Engineer: The target is a TIGR03086 family protein from Actinomycetes: MDDLLRLDACALAEIRRVVDGIRSAEWEQPTPCAGWSVRALVEHMTTEHVAICGGTRPEGDPVRAFGLAADRWLAFFTGRTDPVLVPSSQTEQSVRTVLTVHLADMVIHRWDLLTSLGREARVPEDLLVASEAVAVRATDPRSPLVGEGRAYRPALPADPGDDRIAALVRRYGRDPHWRPA

The starting minibinder is: MPRKKLELPENGSLFPPEIEHRLYKSEDDAVEAFLRAAGYDVDEITDEEFQAAKDYLRGIKQFFNELNEDDGDDR

A model of the two together, with the target as the first chain:
């Protein structure tokens, strides 16, 4: 379905804009991903994109490398209908499943970067709706992703004063008021 | 030199990196590949740490499989 690829491309474009705006002094700032600097998070995402598509990680400047890996991701999924091997699961997954998980991952990591940089930005409505749908599944207390030693910390308690982005951030176990120490 | 203790990413990505884009012969081989790609010396990883990495990856696998099944059933 081309609409899901459009949404995923939108998520990549939004986070790429944040990556393009990282100043030289900001690369070593901490992120809400415990133990990871801005540099580490950007390089991690570059490596993830290459891991799914196969091939050699782009060399050079981290902004350029991230952009090239994002371009490869989109090219890899353009017109693709065959299942995709996801190395972390050691199984083939549908294009729909991979793109759905990926767009949500990009939305929350974009927030991780923005808060590390002391910036805010909106999320397009249809992308936010898609990301919220994934978050409900991924961050359910019974989800296999949630808990000690798992990919996600438990969701923080809801706050009625939150906007939708802050609420999403809490679902992912992140403090929407987090900032670098 | 002190060994690198296992630190599994929290609030990280569901696509943790692998050295190679392929199927491994066993789950343990895939866990070893994950640990090596993350910079660990597998020979120094304790049985408890290895099991923690395995459980971490099993959670990710289970989530992908559950979501993939829902997409295929139209329900």
């Amino acid at each position: 379905m081309d609409d899901l690829l459009r949404l995923d491309a939108c998520a990549l474009a939004e986070i790429r804009r944040v990556v393009d705006g990282i100043r030289s002094a900001e690369w070593e700032q901490p992120t809400p991903c415990a133990g990871w600097s801005v540099r580490a998070l950007v390089e991690h995402m570059t490596t993830e994109h290459v891991a799914i598509c196969g091939g050699t990680r782009p060399e050079g400047d981290p902004v350029r490398a991230f952009g090239l890996a994002a371009d490869r991701w989109l090219a890899f999924f353009t017109g693709r209908t065959d299942p995709v091997l996801v190395p972390s699961s050691q199984t083939e997954q549908s294009v729909r499943t991979v793109l759905t998980v990926h767009l949500a991952d990009m939305v929350i990591h974009r927030w991780d970067l923005l808060t590390s940089l002391g910036r805010e930005a909106r999320v397009p409505e249809d992308l936010l709706v898609a990301s919220e749908a994934v978050a409900v599944r991924a961050t359910d207390p019974r989800s296999p992703l949630v808990g000690e030693g798992r990919a996600y910390r438990p969701a923080l308690p809801a706050d009625p004063g939150d906007d939708r982005i802050a609420a999403l951030v809490r679902r992912y176990g992140r403090d929407p008021h987090w900032r670098p120490a | 030199m002190p060994r690198k203790k296992l630190e599994l990413p929290e609030n990280g990505s569901l696509f943790p990196p692998e050295i190679e884009h392929r199927l491994y012969k066993s789950e343990d081989d895939a866990v070893e590949a994950f640990l090596r790609a993350a910079g660990y010396d597998v020979d120094e990883i304790t049985d408890e740490e290895f099991q923690a990495a395995k459980d971490y990856l099993r959670g990710i696998k289970q989530f992908f499989n559950e979501l993939n099944e829902d997409d295929g059933d139209d329900r």

Where do they meet?

Analyst: A binder loop lays L14 and F15 against a largely nonpolar target patch around I52, V86, V98, V101 and L145. The binder's second helix runs past target Q93, T97 and R137. Nothing here is measured in a lab: structures and outcomes alike are computed. Each step is compared with the parent, the best design so far.

Engineer: The first step is N65D with L67F, in the second helix. N65 hydrogen-bonds to target Q93, and L67 rests on target T97.

Analyst: The pair is predicted to be harmless, and the parent stays. D65 adds a bond to target T91, and F67 also reaches T100, V101 and R137, without evident benefit.

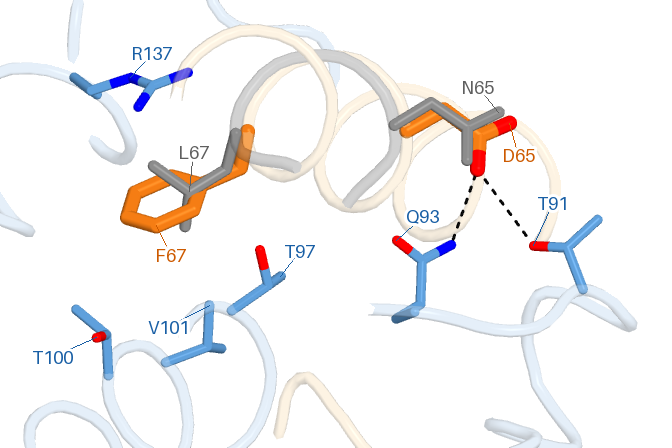
N65D and L67F near target Q93, T97 and R137, with old side chains gray, new ones orange and target residues blue. Each close-up shows one of several predicted models, with close polar atoms joined by dashes; some don't hold up in repeat predictions, and the text doesn't count them.

Engineer: What about N11T with Q62E? Loop residue N11 bonds to target A151, R153 and R174, while Q62 touches target P144.

Analyst: Predicted affinity holds level, so neither is kept. T11 retains its backbone bonds to target A151 and R174, which probably need no particular side chain. E62 still touches P144.

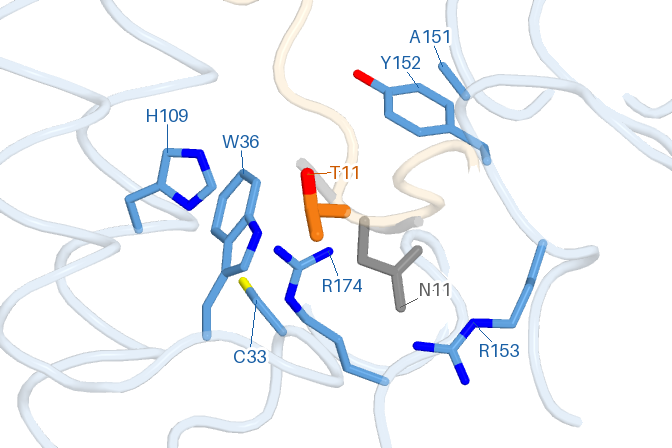
N11T beside target C33, W36, A151 and R174.

Engineer: And E10Q? This loop glutamate forms a salt bridge with target R153.

Analyst: The modelled interface improves, and this becomes the parent. Q10 still lies against R153 and now bonds to the target backbone at G147 and R150. Its amide can donate hydrogen bonds, unlike a carboxylate, which likely outweighs the lost charge pair.

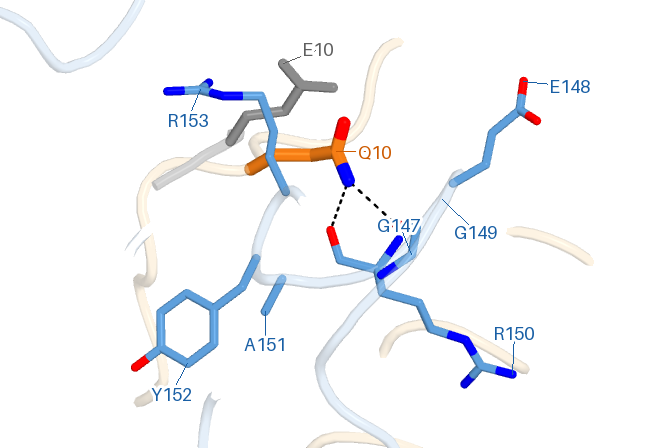
E10Q beside target G147, R150 and R153.

Engineer: Next come G12M and I60M. G12 pairs with target A151 backbone to backbone, and helical I60 grazes target S88 and L145.

Analyst: Predicted binding is about the same, and the parent stands. M12 meets target C33 and W36, and M60 meets L145 and A151. Lost bonds, including position 12's to A151, may offset that packing.

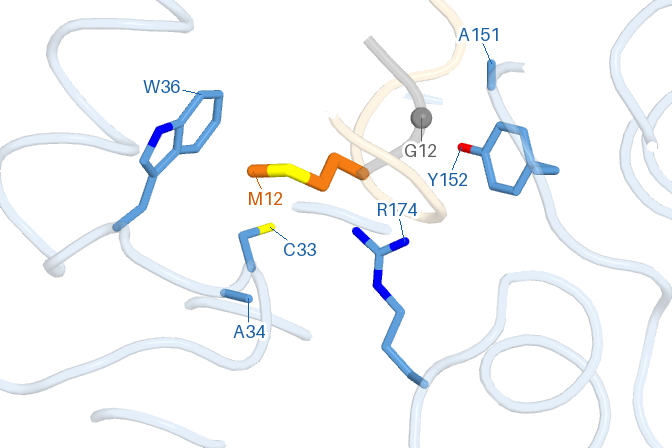
G12M near target C33, W36 and A151.

Engineer: What of F64L with D71N, in the second helix? F64 contacts target V86, Q93, T97 and V101, and D71 leans on target R96.

Analyst: This design is predicted to bind better, so both edits carry forward. L64 keeps only Q93, while N71 stays on R96 and bonds to T97. Binder E66 gains a backbone bond to target R137. The helix may settle better, but neither edit can be credited alone.

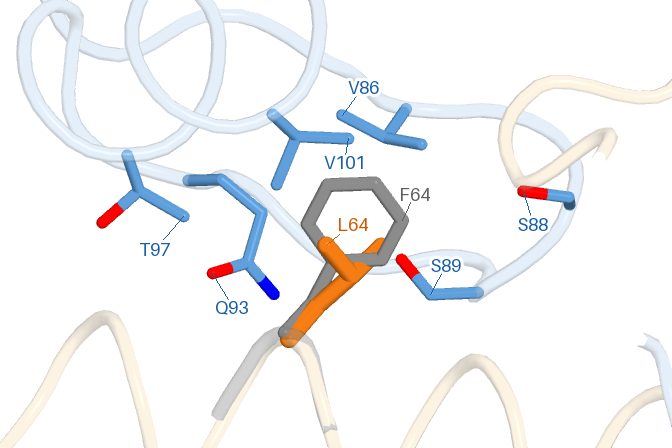
F64L near target V86, Q93, T97 and V101.

Engineer: Then F63S? That helix ring sits against target R137, A138 and L145.

Analyst: The edit is predicted to weaken binding and is dropped. S63 touches only L145. Serine is probably too small and polar to cover the surface the ring buried.

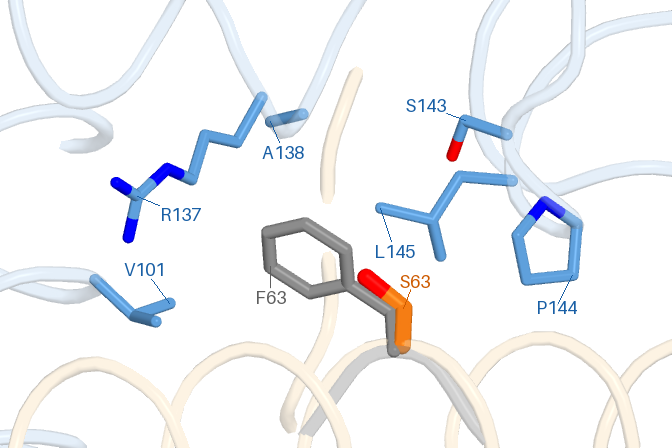
F63S among target R137, A138 and L145.

Engineer: How about E20K, where the loop only brushes target P87?

Analyst: The modelled interface is essentially unchanged, and the parent remains. K20 is just as peripheral, which likely explains why reversing the charge matters so little.

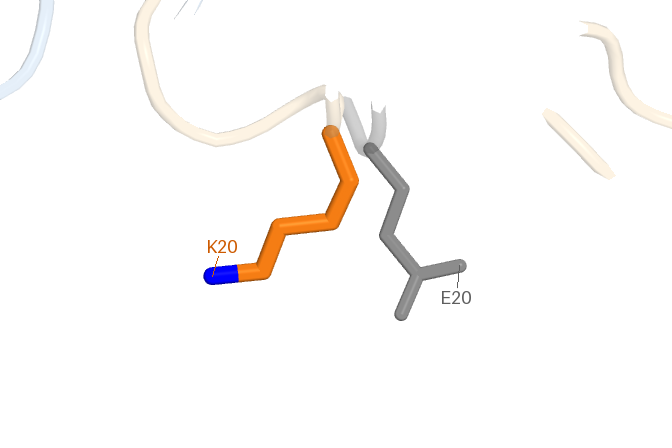
E20K, with no target residue close enough to be drawn.

Engineer: Now Q10W with N68L. Q10 bonds to target G147 and R150. Helical N68 bonds to target S94 and T97 and rests on Q93.

Analyst: Predicted affinity decreases, and both are discarded. W10 merely lies on R153, and L68 scarcely reaches S94 and T97. Both amides lose their hydrogen bonds, so either loss could be responsible.

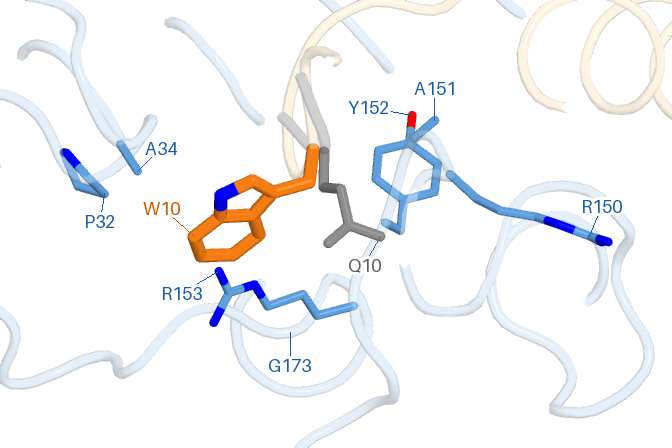
Q10W near target R150 and R153.

Engineer: What happens with F15M and D70P? F15 nestles among target E48, I52, V86, V98 and V101, and D70 forms a salt bridge with target R137.

Analyst: The modelled interface deteriorates, so the parent stays. M15 gains H102 but loses E48 and I52, and P70 has no stable contact. Proline may also disturb the helix, since binder N71 lets go of target R96 and T97. The edits' shares cannot be separated.

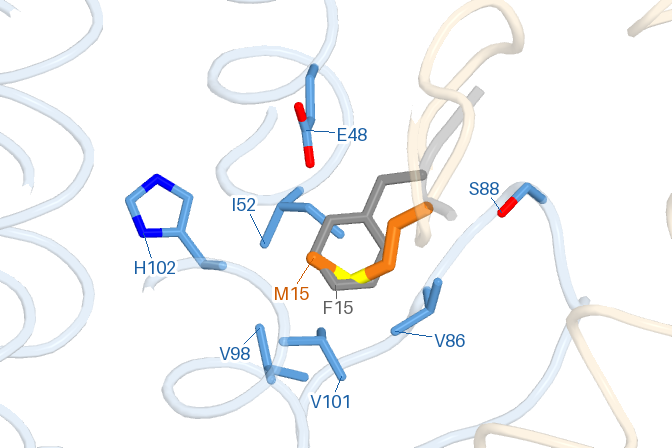
F15M among target E48, I52, V98 and H102.

Engineer: And F63Y with D74M? F63 covers target R137, A138 and L145, while D74, in the tail, pairs with target R96.

Analyst: These are predicted to be harmless, though neither is adopted. Y63 keeps the same partners, suggesting that either ring serves. M74 makes no lasting contact, so that salt bridge looks dispensable.

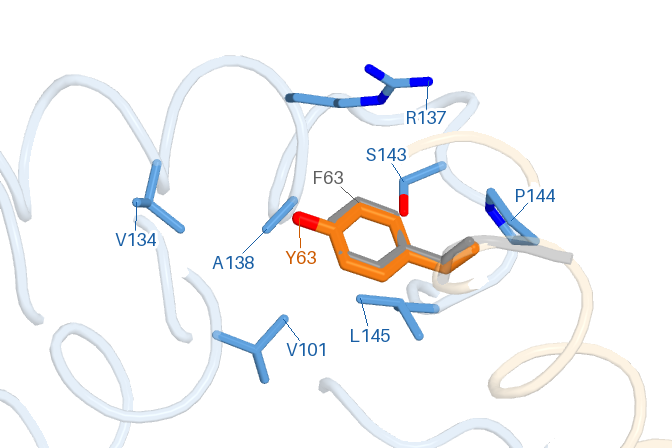
F63Y against target R137, A138 and L145.

Engineer: Next are S13G and E66L. Loop residue S13 bonds to target H44 and E48, and E66's backbone bonds to target R137.

Analyst: Together they are predicted to be harmful and are left behind. Both positions lose those bonds, and binder N11 slips off target C33, A34 and W36. Glycine may loosen the loop, though E66L could also contribute.

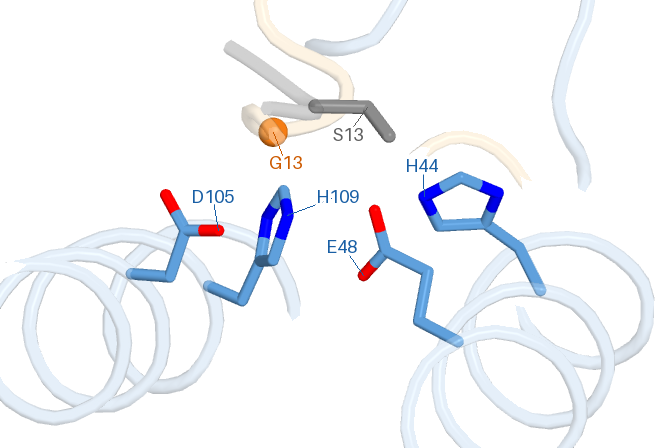
S13G near target H44, E48 and D105.

Engineer: What about Q62A with D74E? Q62 touches target P144, and D74 has its salt bridge to target R96.

Analyst: Predicted affinity barely moves, leaving the parent in place. A62 still touches P144 and E74 preserves the bridge, so side-chain length seems unimportant at these spots.

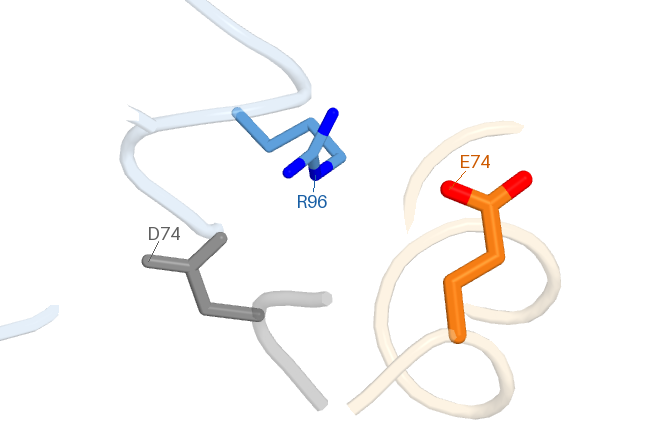
D74E beside target R96, with the old binder laid onto the new pose.

Engineer: Then N11E with F15I? N11 contacts target C33, A34, W36, A151, R153 and R174, and F15 occupies the patch around target I52 and V98.

Analyst: The design is predicted to bind worse and is set aside. E11 gains a salt bridge to R153 but loses A34 and W36. I15 keeps only E48 and I52. Leaving the target's valines uncovered is a plausible cause, although F15I is not isolated.

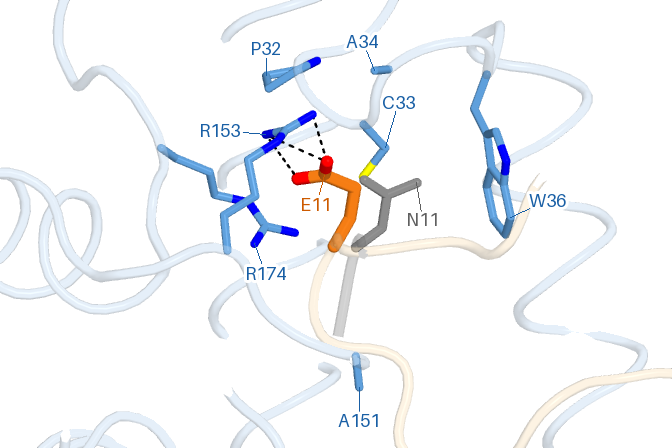
N11E near target C33, W36 and R153.

Engineer: And N11V with H21K? N11 has those same partners. Loop residue H21 bonds to the backbone of target A51 and touches I52, G54, L85 and P87.

Analyst: The modelled interface holds steady, as does the parent. V11 keeps C33, W36 and the backbone bonds, again suggesting that asparagine is optional. K21 bonds to the I52 backbone and retains most of the packing.

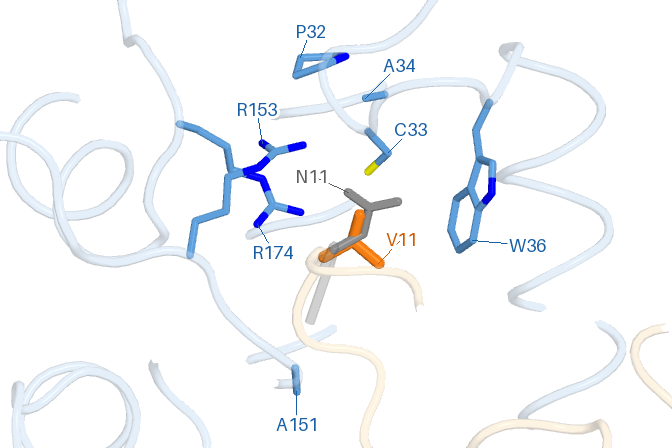
N11V near target C33, W36, A151 and R174.

Engineer: What of I19R with A30H? Loop residue I19 rests on target P87 and S88, and A30, in the first helix, touches target Q90.

Analyst: They are predicted to strengthen binding, and both are kept. R19 has no persistent contact, while H30 bonds to the P87 backbone and lies against S88 and Q90. Binder H21 also gains bonds to the target backbone at I52 and L85. Histidine's reach may help, but R19 could act indirectly.

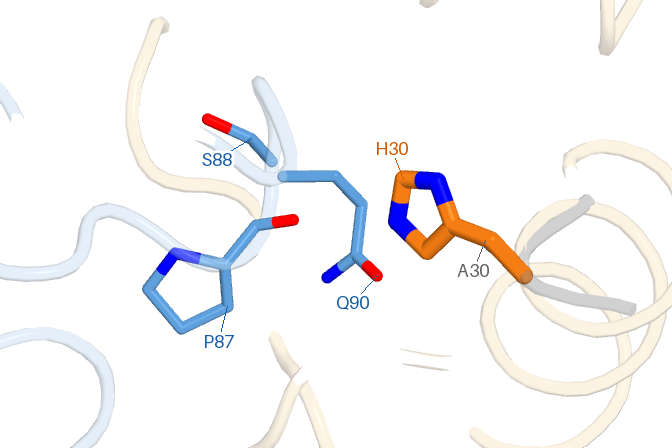
A30H beside target P87, S88 and Q90.

Engineer: Which design comes out best?

Analyst: That one, carrying E10Q, I19R, A30H, F64L and D71N. It is predicted to bind far better than the start, with a confidently modelled interface.

Its sequence is: MPRKKLELPQNGSLFPPEREHRLYKSEDDHVEAFLRAAGYDVDEITDEEFQAAKDYLRGIKQFLNELNEDNGDDR

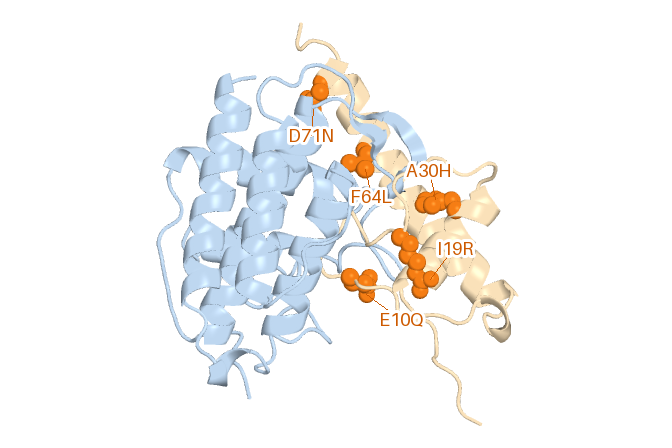
The final complex, with the target pale blue, the binder pale orange and the changed side chains as orange spheres.

Engineer: What does this target want from a binder?

Analyst: The predictions most clearly favor glutamine at binder position 10, bonding to the target backbone, and an aromatic ring at 63, over target R137, A138 and L145. On evidence from paired edits, they favor F15 in the nonpolar patch, hydrogen-bonding S13 and N68, and D70 facing target R137. They also favor L64 with N71, and R19 with H30.

Binder positions 20, 62 and 74 look tolerant, and 11 accepts threonine or valine. Avoid serine at 63, and be wary of replacing F15's ring, putting proline at 70, or trading hydrogen-bonding side chains at 10, 13 and 68 for nonpolar ones.